# Designing a minibinder against an Acinetobacter MerR-type domain

The target is an HTH merR-type domain-containing protein from Acinetobacter.

Target sequence: MNEITISTLVRQTGLTSSALRYYERMGLIRSIGRKGLQRVFSEQVLEQLALIELGKKAGFSIAEIKAMLGRPDSQVDKLKLEEKAQELEQKIRELESLRKMLNHATQCSFVNPLECPKFKRIMVLSKAGSVLITKD

Starting binder sequence: SDVPNLPVYASSPEVKKAVLKYIEKYKNQIKIEPGKNGNPNEYRVKIGGKEFIFTRKGDDYKVDIDGKEFDISEDDAEDLINAIQLQ

In silico complex, binder last:
Amino acid sequence: MNEITISTLVRQTGLTSSALRYYERMGLIRSIGRKGLQRVFSEQVLEQLALIELGKKAGFSIAEIKAMLGRPDSQVDKLKLEEKAQELEQKIRELESLRKMLNHATQCSFVNPLECPKFKRIMVLSKAGSVLITKD
Amino acid sequence: SDVPNLPVYASSPEVKKAVLKYIEKYKNQIKIEPGKNGNPNEYRVKIGGKEFIFTRKGDDYKVDIDGKEFDISEDDAEDLINAIQLQ
Repeated sequence: MNEITISTLVRQTGLTSSALRYYERMGLIRSIGRKGLQRVFSEQVLEQLALIELGKKAGFSIAEIKAMLGRPDSQVDKLKLEEKAQELEQKIRELESLRKMLNHATQCSFVNPLECPKFKRIMVLSKAGSVLITKD
Repeated sequence: SDVPNLPVYASSPEVKKAVLKYIEKYKNQIKIEPGKNGNPNEYRVKIGGKEFIFTRKGDDYKVDIDGKEFDISEDDAEDLINAIQLQ
């Protein structure tokens, strides 16, 4: 079984020692002993760290990530992954709408983009299409 | 403070800050040395002509700099050893 010192983890992952210690304090990873003066982790910690970093990037809380690390193959974990994917898809649609709104604002002949009818329609659609256009 | 001016009762963060500054100054003059008799609780390094000896006794960590001994935390000892090894 290969053991990895905290110094080697910093070099191999690019994570700071502060981040690694935080993950240990939160219970996301666990040291298995010491080599001399340094904490050591099993080689499996590299996979755990990759999953932690991915989960953070996807917008999961530390508590959610901790739960997923404990039950990687459970049906509950798959449902949470699916829910997050749906949230990200909705955010992508919102960001695309915002991008279109900005592009139209730069191309609109109106001095005030809020007076542009096309810009107003895009704003209504970006709010999930449930907001009624009151006028114009 | 610089390493030569550290008081013997310097706090762990003060020691860490001074030693990190010293490592940066002498980063091309680092020689990691073997521990005496293979002592696993000892890490020896010569930096810029000064001998640094990191030791652990239970949960207590120390660094000896040319005979002058300082208490340091586990975290600060790990950070210093990592900084030395990254050079």

Every structure here is predicted, and every judgement about binding is drawn from those predictions without any measurement.

## The binder's second helix and nearby strands

The first candidate, D75H/L86N, ranks worse than the starting design. In the binder's second helix, D75 forms salt bridges with target R21 and R39, while L86 rests against target R11. Histidine gives up the negative charge and asparagine the hydrophobic surface, but the candidate has no reliable pose to show which matters. The starting design remains the incumbent, the best design so far.

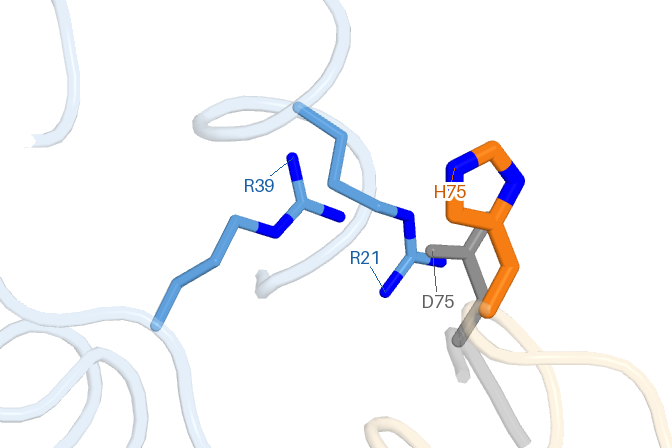
D75H beside target R21 and R39, with the old side chain in gray, the new one in orange and target residues in blue. In every panel, a dashed line is a polar contact in that particular model; only those that persist from model to model count as bonds in the text.

N41D/Y43L leaves the ranking essentially unchanged. Before and after, binder loop residue 41 only grazes target G36 and L37, and strand residue 43 only grazes L37. Such marginal contacts plausibly leave little to gain or lose. The incumbent stays.

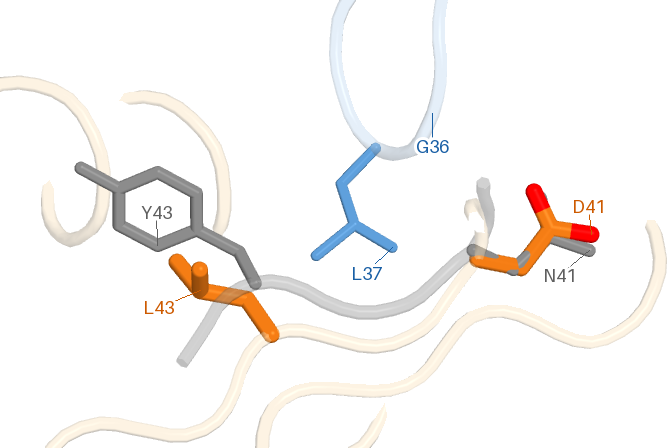
N41D and Y43L near target G36 and L37.

Y61K/E74D is expected to be a weaker binder. From the binder's fourth strand, Y61 lies against target L37 and hydrogen-bonds to its backbone and to target R34. Binder E74, on the helix, forms salt bridges with target R34 and R39. Lysine may be repelled by these arginines and aspartate may be too short to reach them, though the new pose is too uncertain to tell.

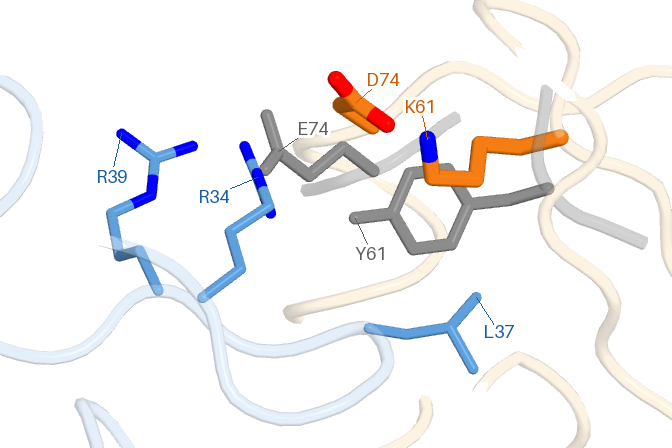
Y61K and E74D with target R34, L37 and R39.

## The patch around target I6, S7 and V10

D75H/N82I ranks far better and becomes the incumbent. Binder N82 lay against target S7 and V10; isoleucine keeps those contacts and reaches I6 too, a sensible match for a largely hydrophobic patch. Binder H75 still leans on target R21, without the salt bridges.

Nearby, binder I81 gains contact with target Q38 and binder L86 with target V10. Binder Y61 and E78 lose hydrogen bonds to the target backbone, and E78 loses its packing on Q38. D75H also appeared in a losing pair, so N82I is the likelier source of the gain, but neither is tested alone.

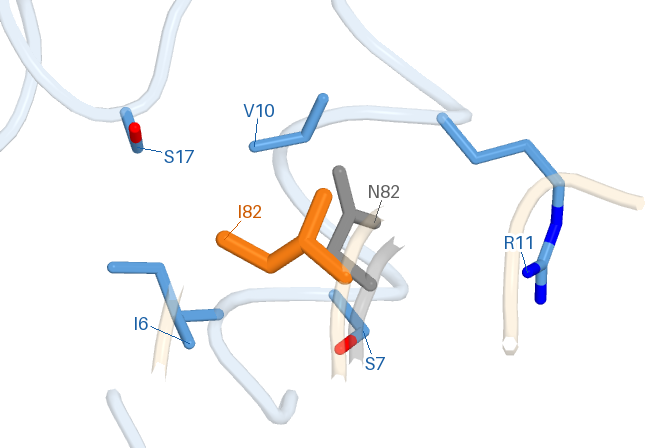
N82I among target I6, S7, V10, R11 and S17.

With E42D/D79E, the design ranks far worse. Binder strand residue 42 hardly meets target L37 in either form. On the helix, the longer E79 keeps the salt bridge to target R21 and packs against it, but loses the hydrogen bond that D79 made to target S17. Binder E78 regains its bond to the target R39 backbone. The results suggest that length matters at 79 as well as charge, although E42D may contribute.

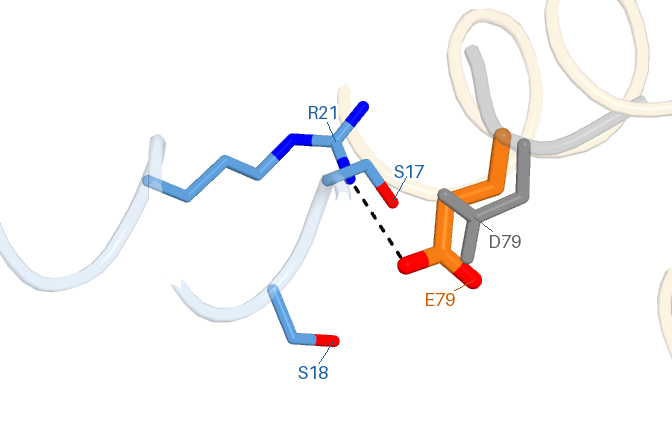
D79E with target S17, S18 and R21.

A much weaker binder is expected from T55I/I82N, which yields no dependable pose. Binder T55, on the third strand, only brushes target L37, whereas I82 covers target I6, S7 and V10. Restoring the polar asparagine probably sacrifices that hydrophobic fit, though T55I could also disturb the binder's sheet.

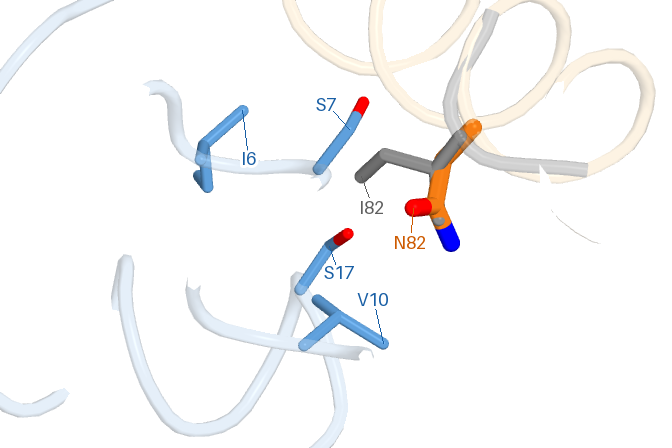
I82N with target I6, S7, V10 and S17.

P40S/L86N ranks better and is carried forward. Binder loop residue 40 stays peripheral, skimming target G36 and now L37. Binder L86 packed against target V10 and R11; asparagine gives up V10, stays against R11, and hydrogen-bonds to R11 and to the side chain and backbone of S7. An amide can both donate and accept hydrogen bonds, which suits this polar edge.

L86N was also in the first, losing pair. Its value may therefore depend on having I82 nearby, or P40S may be helping.

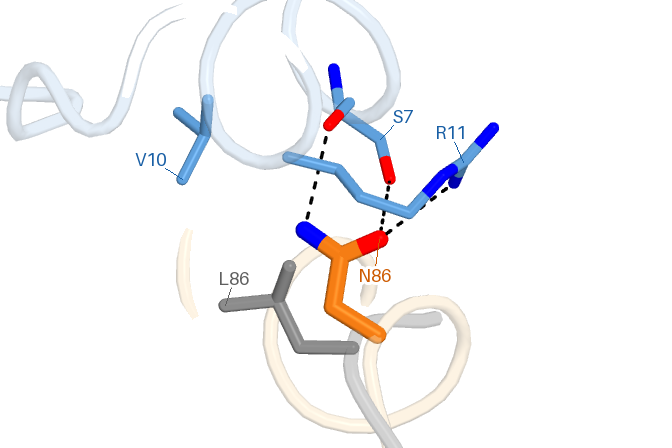
L86N beside target S7, V10 and R11.

E42D/I82R is expected to bind much more weakly, and its placement on the target is unresolved. Binder E42 has little contact beyond a brush with target L37. Arginine at 82 would bring a long, charged side chain to target I6 and V10, on an already arginine-rich face. That is a plausible cause, but E42D has now appeared twice in poor candidates and cannot be cleared.

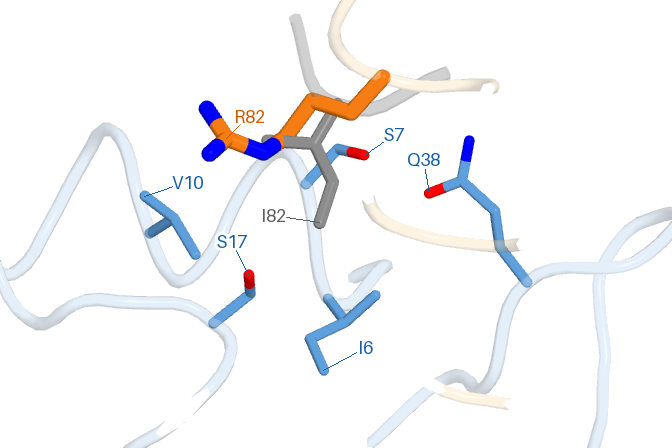
I82R with target I6, S7, V10, S17 and Q38.

## Target R21, R39 and the neighbouring contacts

The candidate E78S/N86A ranks far worse. In the incumbent, binder E78 packs against target I6 and R39, forms salt bridges with R21 and R39, and hydrogen-bonds to the R39 backbone. Short, neutral serine retains only a faint touch on I6. Binder A86 makes no lasting contact, so its bonds to target S7 and R11 go too. Binder Q85 also loses its packing on S7, and a new bond from binder R56 to the target G36 backbone apparently cannot compensate.

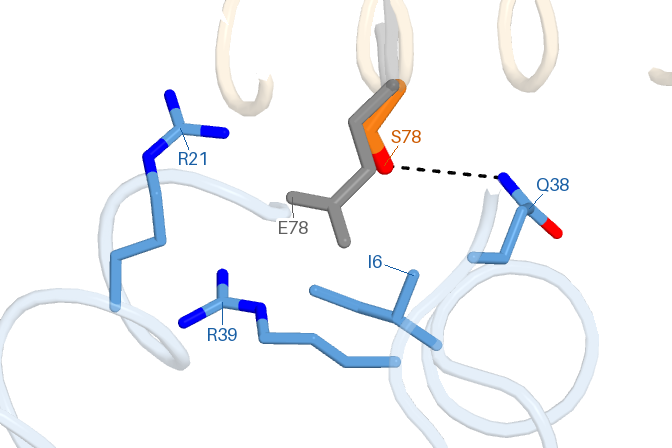
E78S with target I6, R21, Q38 and R39.

Y61D/E78K also ranks far below the incumbent, with no trustworthy pose. Binder Y61 had bonded to target R34 and rested on L37, and aspartate has no ring to offer that leucine. Lysine at 78 reverses the charge facing target R21 and R39, probably turning attraction into repulsion.

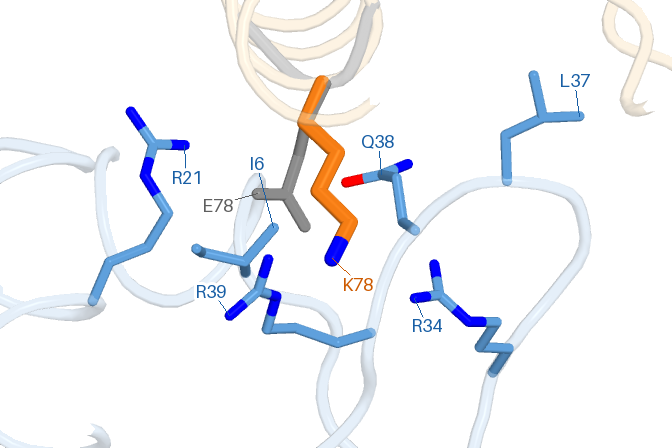
E78K laid onto the incumbent's pose, with target I6, R21, R34, L37, Q38 and R39.

For E78F/N86Y, the expectation is a much weaker binder. Phenylalanine cannot replace binder E78's salt bridges to target R21 and R39, and tyrosine is much bulkier than the amide that bonded to target S7 and R11. Aromatic rings can stack on arginines, but the prediction settles on no pose that would support this.

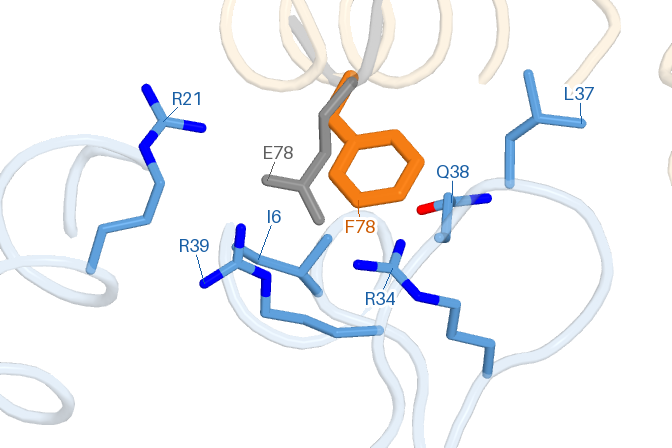
E78F laid onto the incumbent's pose, with target I6, R21, R34, L37, Q38 and R39.

N41M/I82Y ranks far worse, again without a credible pose. Binder N41 scarcely reaches target L37, which points suspicion at position 82. A tyrosine ring may be too large for the spot that isoleucine fills against target I6, S7 and V10, so hydrophobic surface alone seems insufficient.

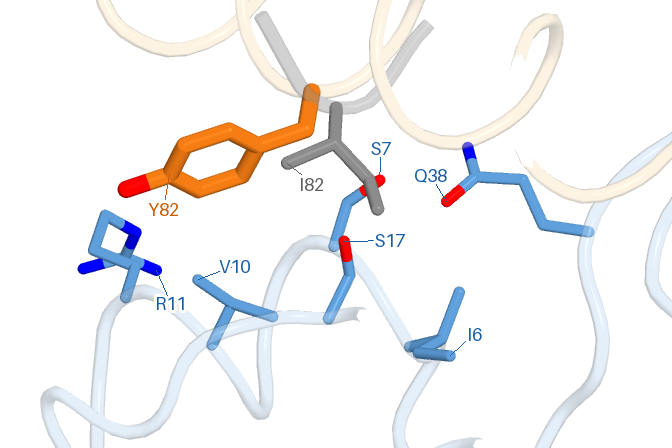
I82Y with target I6, S7, V10, R11, S17 and Q38.

## The end of the helix, facing target S7 and R11

H75Q/N86W is expected to be a far weaker binder. At binder position 75, glutamine lies against target R21 just as histidine did. Tryptophan at 86 packs on target V10 and R11 but forfeits the hydrogen bonds to S7 and R11, and binder Q85 no longer packs on S7. The lost polar contacts are the most visible explanation, though H75Q may share the cost.

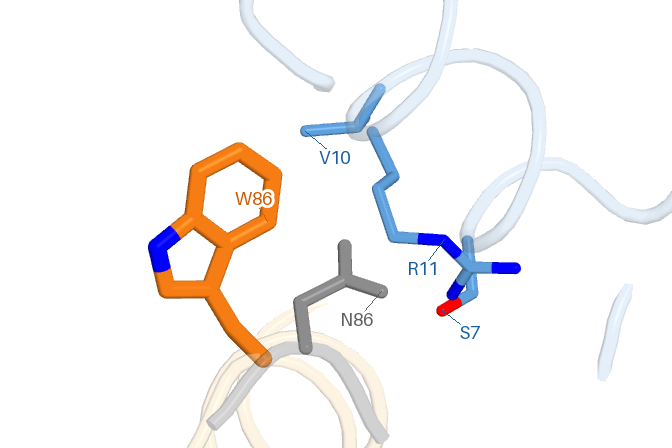
N86W beside target S7, V10 and R11.

The pair Y61H/N86V ranks far worse as well. Binder H61 loses tyrosine's hydrogen bond to target R34 and only skims L37. Binder V86, whose side chain cannot hydrogen-bond, makes glancing contact with target S7 and R11, while binder Q85 loses its bonds to target S7 and Q38. Strand and helix both loosen, so the loss cannot be assigned to one edit.

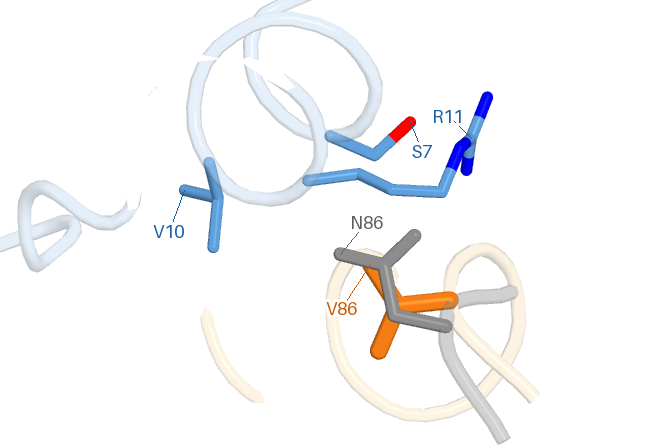
N86V beside target S7, V10 and R11.

## The acidic stretch of the helix

Much weaker binding is expected for E74K/E78Y, and no convincing pose emerges. The incumbent pairs binder E74 with target R34 and R39, and binder E78 with target R21 and R39. The edits remove both acids and add a positive charge, which probably suits this arginine cluster poorly.

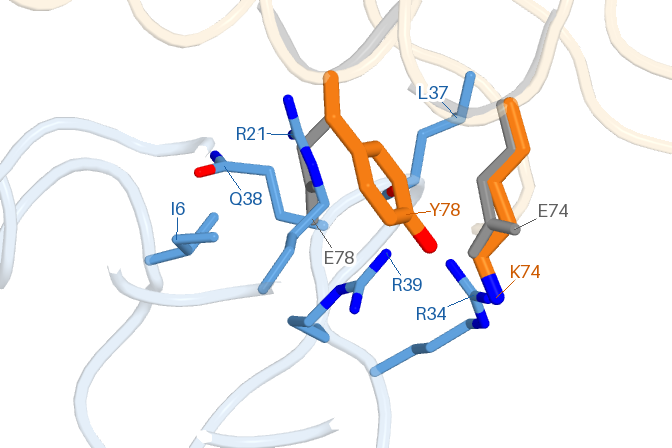
E74K and E78Y laid onto the incumbent's pose, with target I6, R21, R34, L37, Q38 and R39.

E74D/E78A ranks far worse, and its pose is likewise uncertain. Aspartate preserves the charge at binder position 74 but has less reach toward target R34 and R39. Alanine at 78 can neither form salt bridges nor offer much surface to target I6. Keeping a shorter acid at 74 evidently does not rescue this pair.

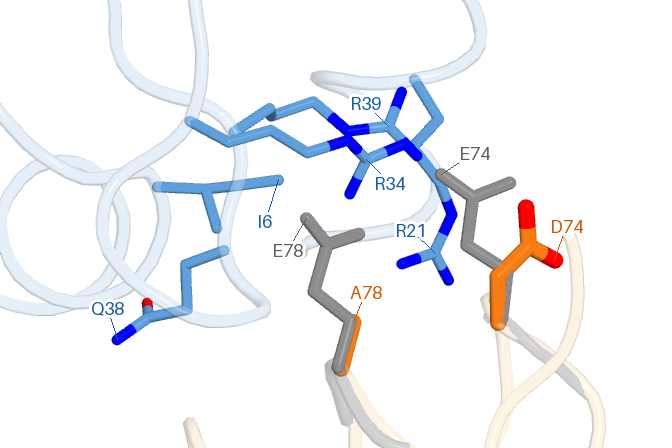
E74D and E78A laid onto the incumbent's pose, with target I6, R21, R34, Q38 and R39.

E78A/D79Y is expected to be a considerably weaker binder. Binder E78 and D79 are the acids that pair with target R21, and D79 also bonds to target S17. There is no reliable pose to inspect, but leaving R21 without a charged partner is a likely cause.

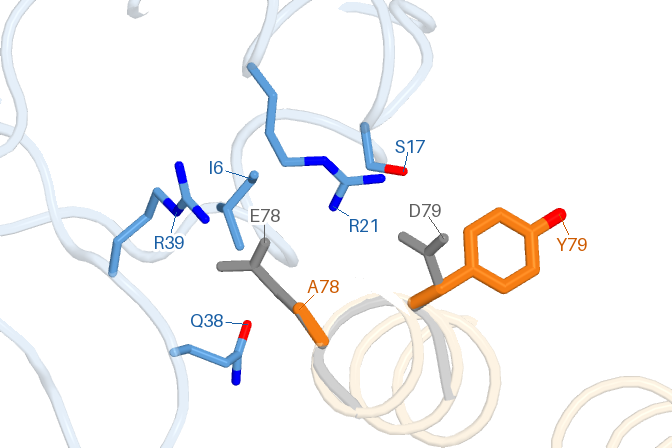
E78A and D79Y laid onto the incumbent's pose, with target I6, S17, R21, Q38 and R39.

## Around target L37 and Q38

Y43L/Q85Y ranks better and takes over as the incumbent. Binder L43 now packs against target L37, which Y43 only grazed. Binder Q85 hydrogen-bonded to target S7 and Q38; tyrosine trades those bonds for packing against both, perhaps benefiting from its broad, flat ring.

Binder Y61 loses contact with target L37, and binder E74 loses its salt bridge to target R39. Binder N86 now packs on target S7 but no longer bonds to its side chain. Y43L was part of a neutral pair earlier, which hints at a role for Q85Y without isolating it.

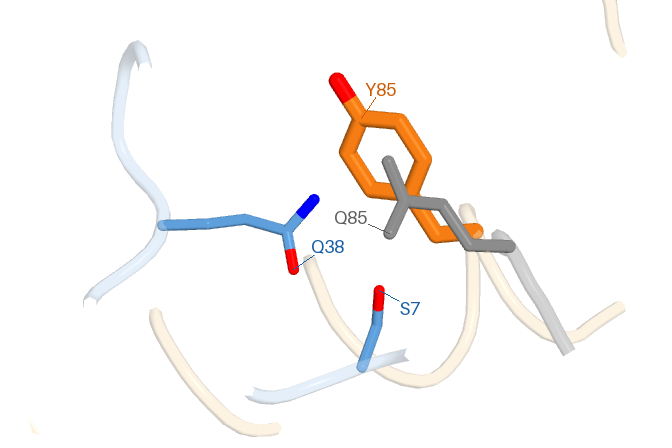
Q85Y beside target S7 and Q38.

## What the target wants from a binder

The best design carries P40S/Y43L/D75H/N82I/Q85Y/L86N. It ranks far better than the start, and its interface is predicted with confidence.

Final binder sequence: SDVPNLPVYASSPEVKKAVLKYIEKYKNQIKIEPGKNGNSNELRVKIGGKEFIFTRKGDDYKVDIDGKEFDISEHDAEDLIIAIYNQ

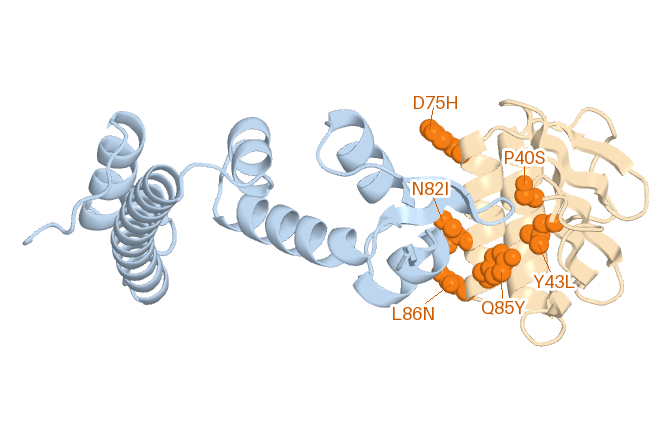
The final complex, with the target in pale blue, the binder in pale orange and side chains that differ from the start as orange spheres.

The predictions favor a helix that presents acids to the target's arginines: glutamate at binder 74 for R34, glutamate at 78 for R21 and R39, and aspartate at 79 for R21 and S17. Every candidate that replaces E78 ranks far worse. Position 75 can do without an acid, and holds a histidine against target R21.

Further along the helix, they favor isoleucine at 82 against target I6, S7 and V10, and tyrosine at 85 against target S7 and Q38. With I82 present, asparagine at 86 is preferred, bonding to target R11 and the S7 backbone. Binder L43 and I81 supply aliphatic packing on target L37. Binder Y61 hydrogen-bonds to target R34, and binder R56 lies against that arginine despite their like charges.

The predictions disfavor lysine facing the arginine cluster, changes in acid length at 74 or 79, and replacing Y61. They also disfavor polar or oversized residues at 82, and alanine, valine or large aromatics at 86. Because all edits came in pairs, these preferences are inferences from the pattern across candidates.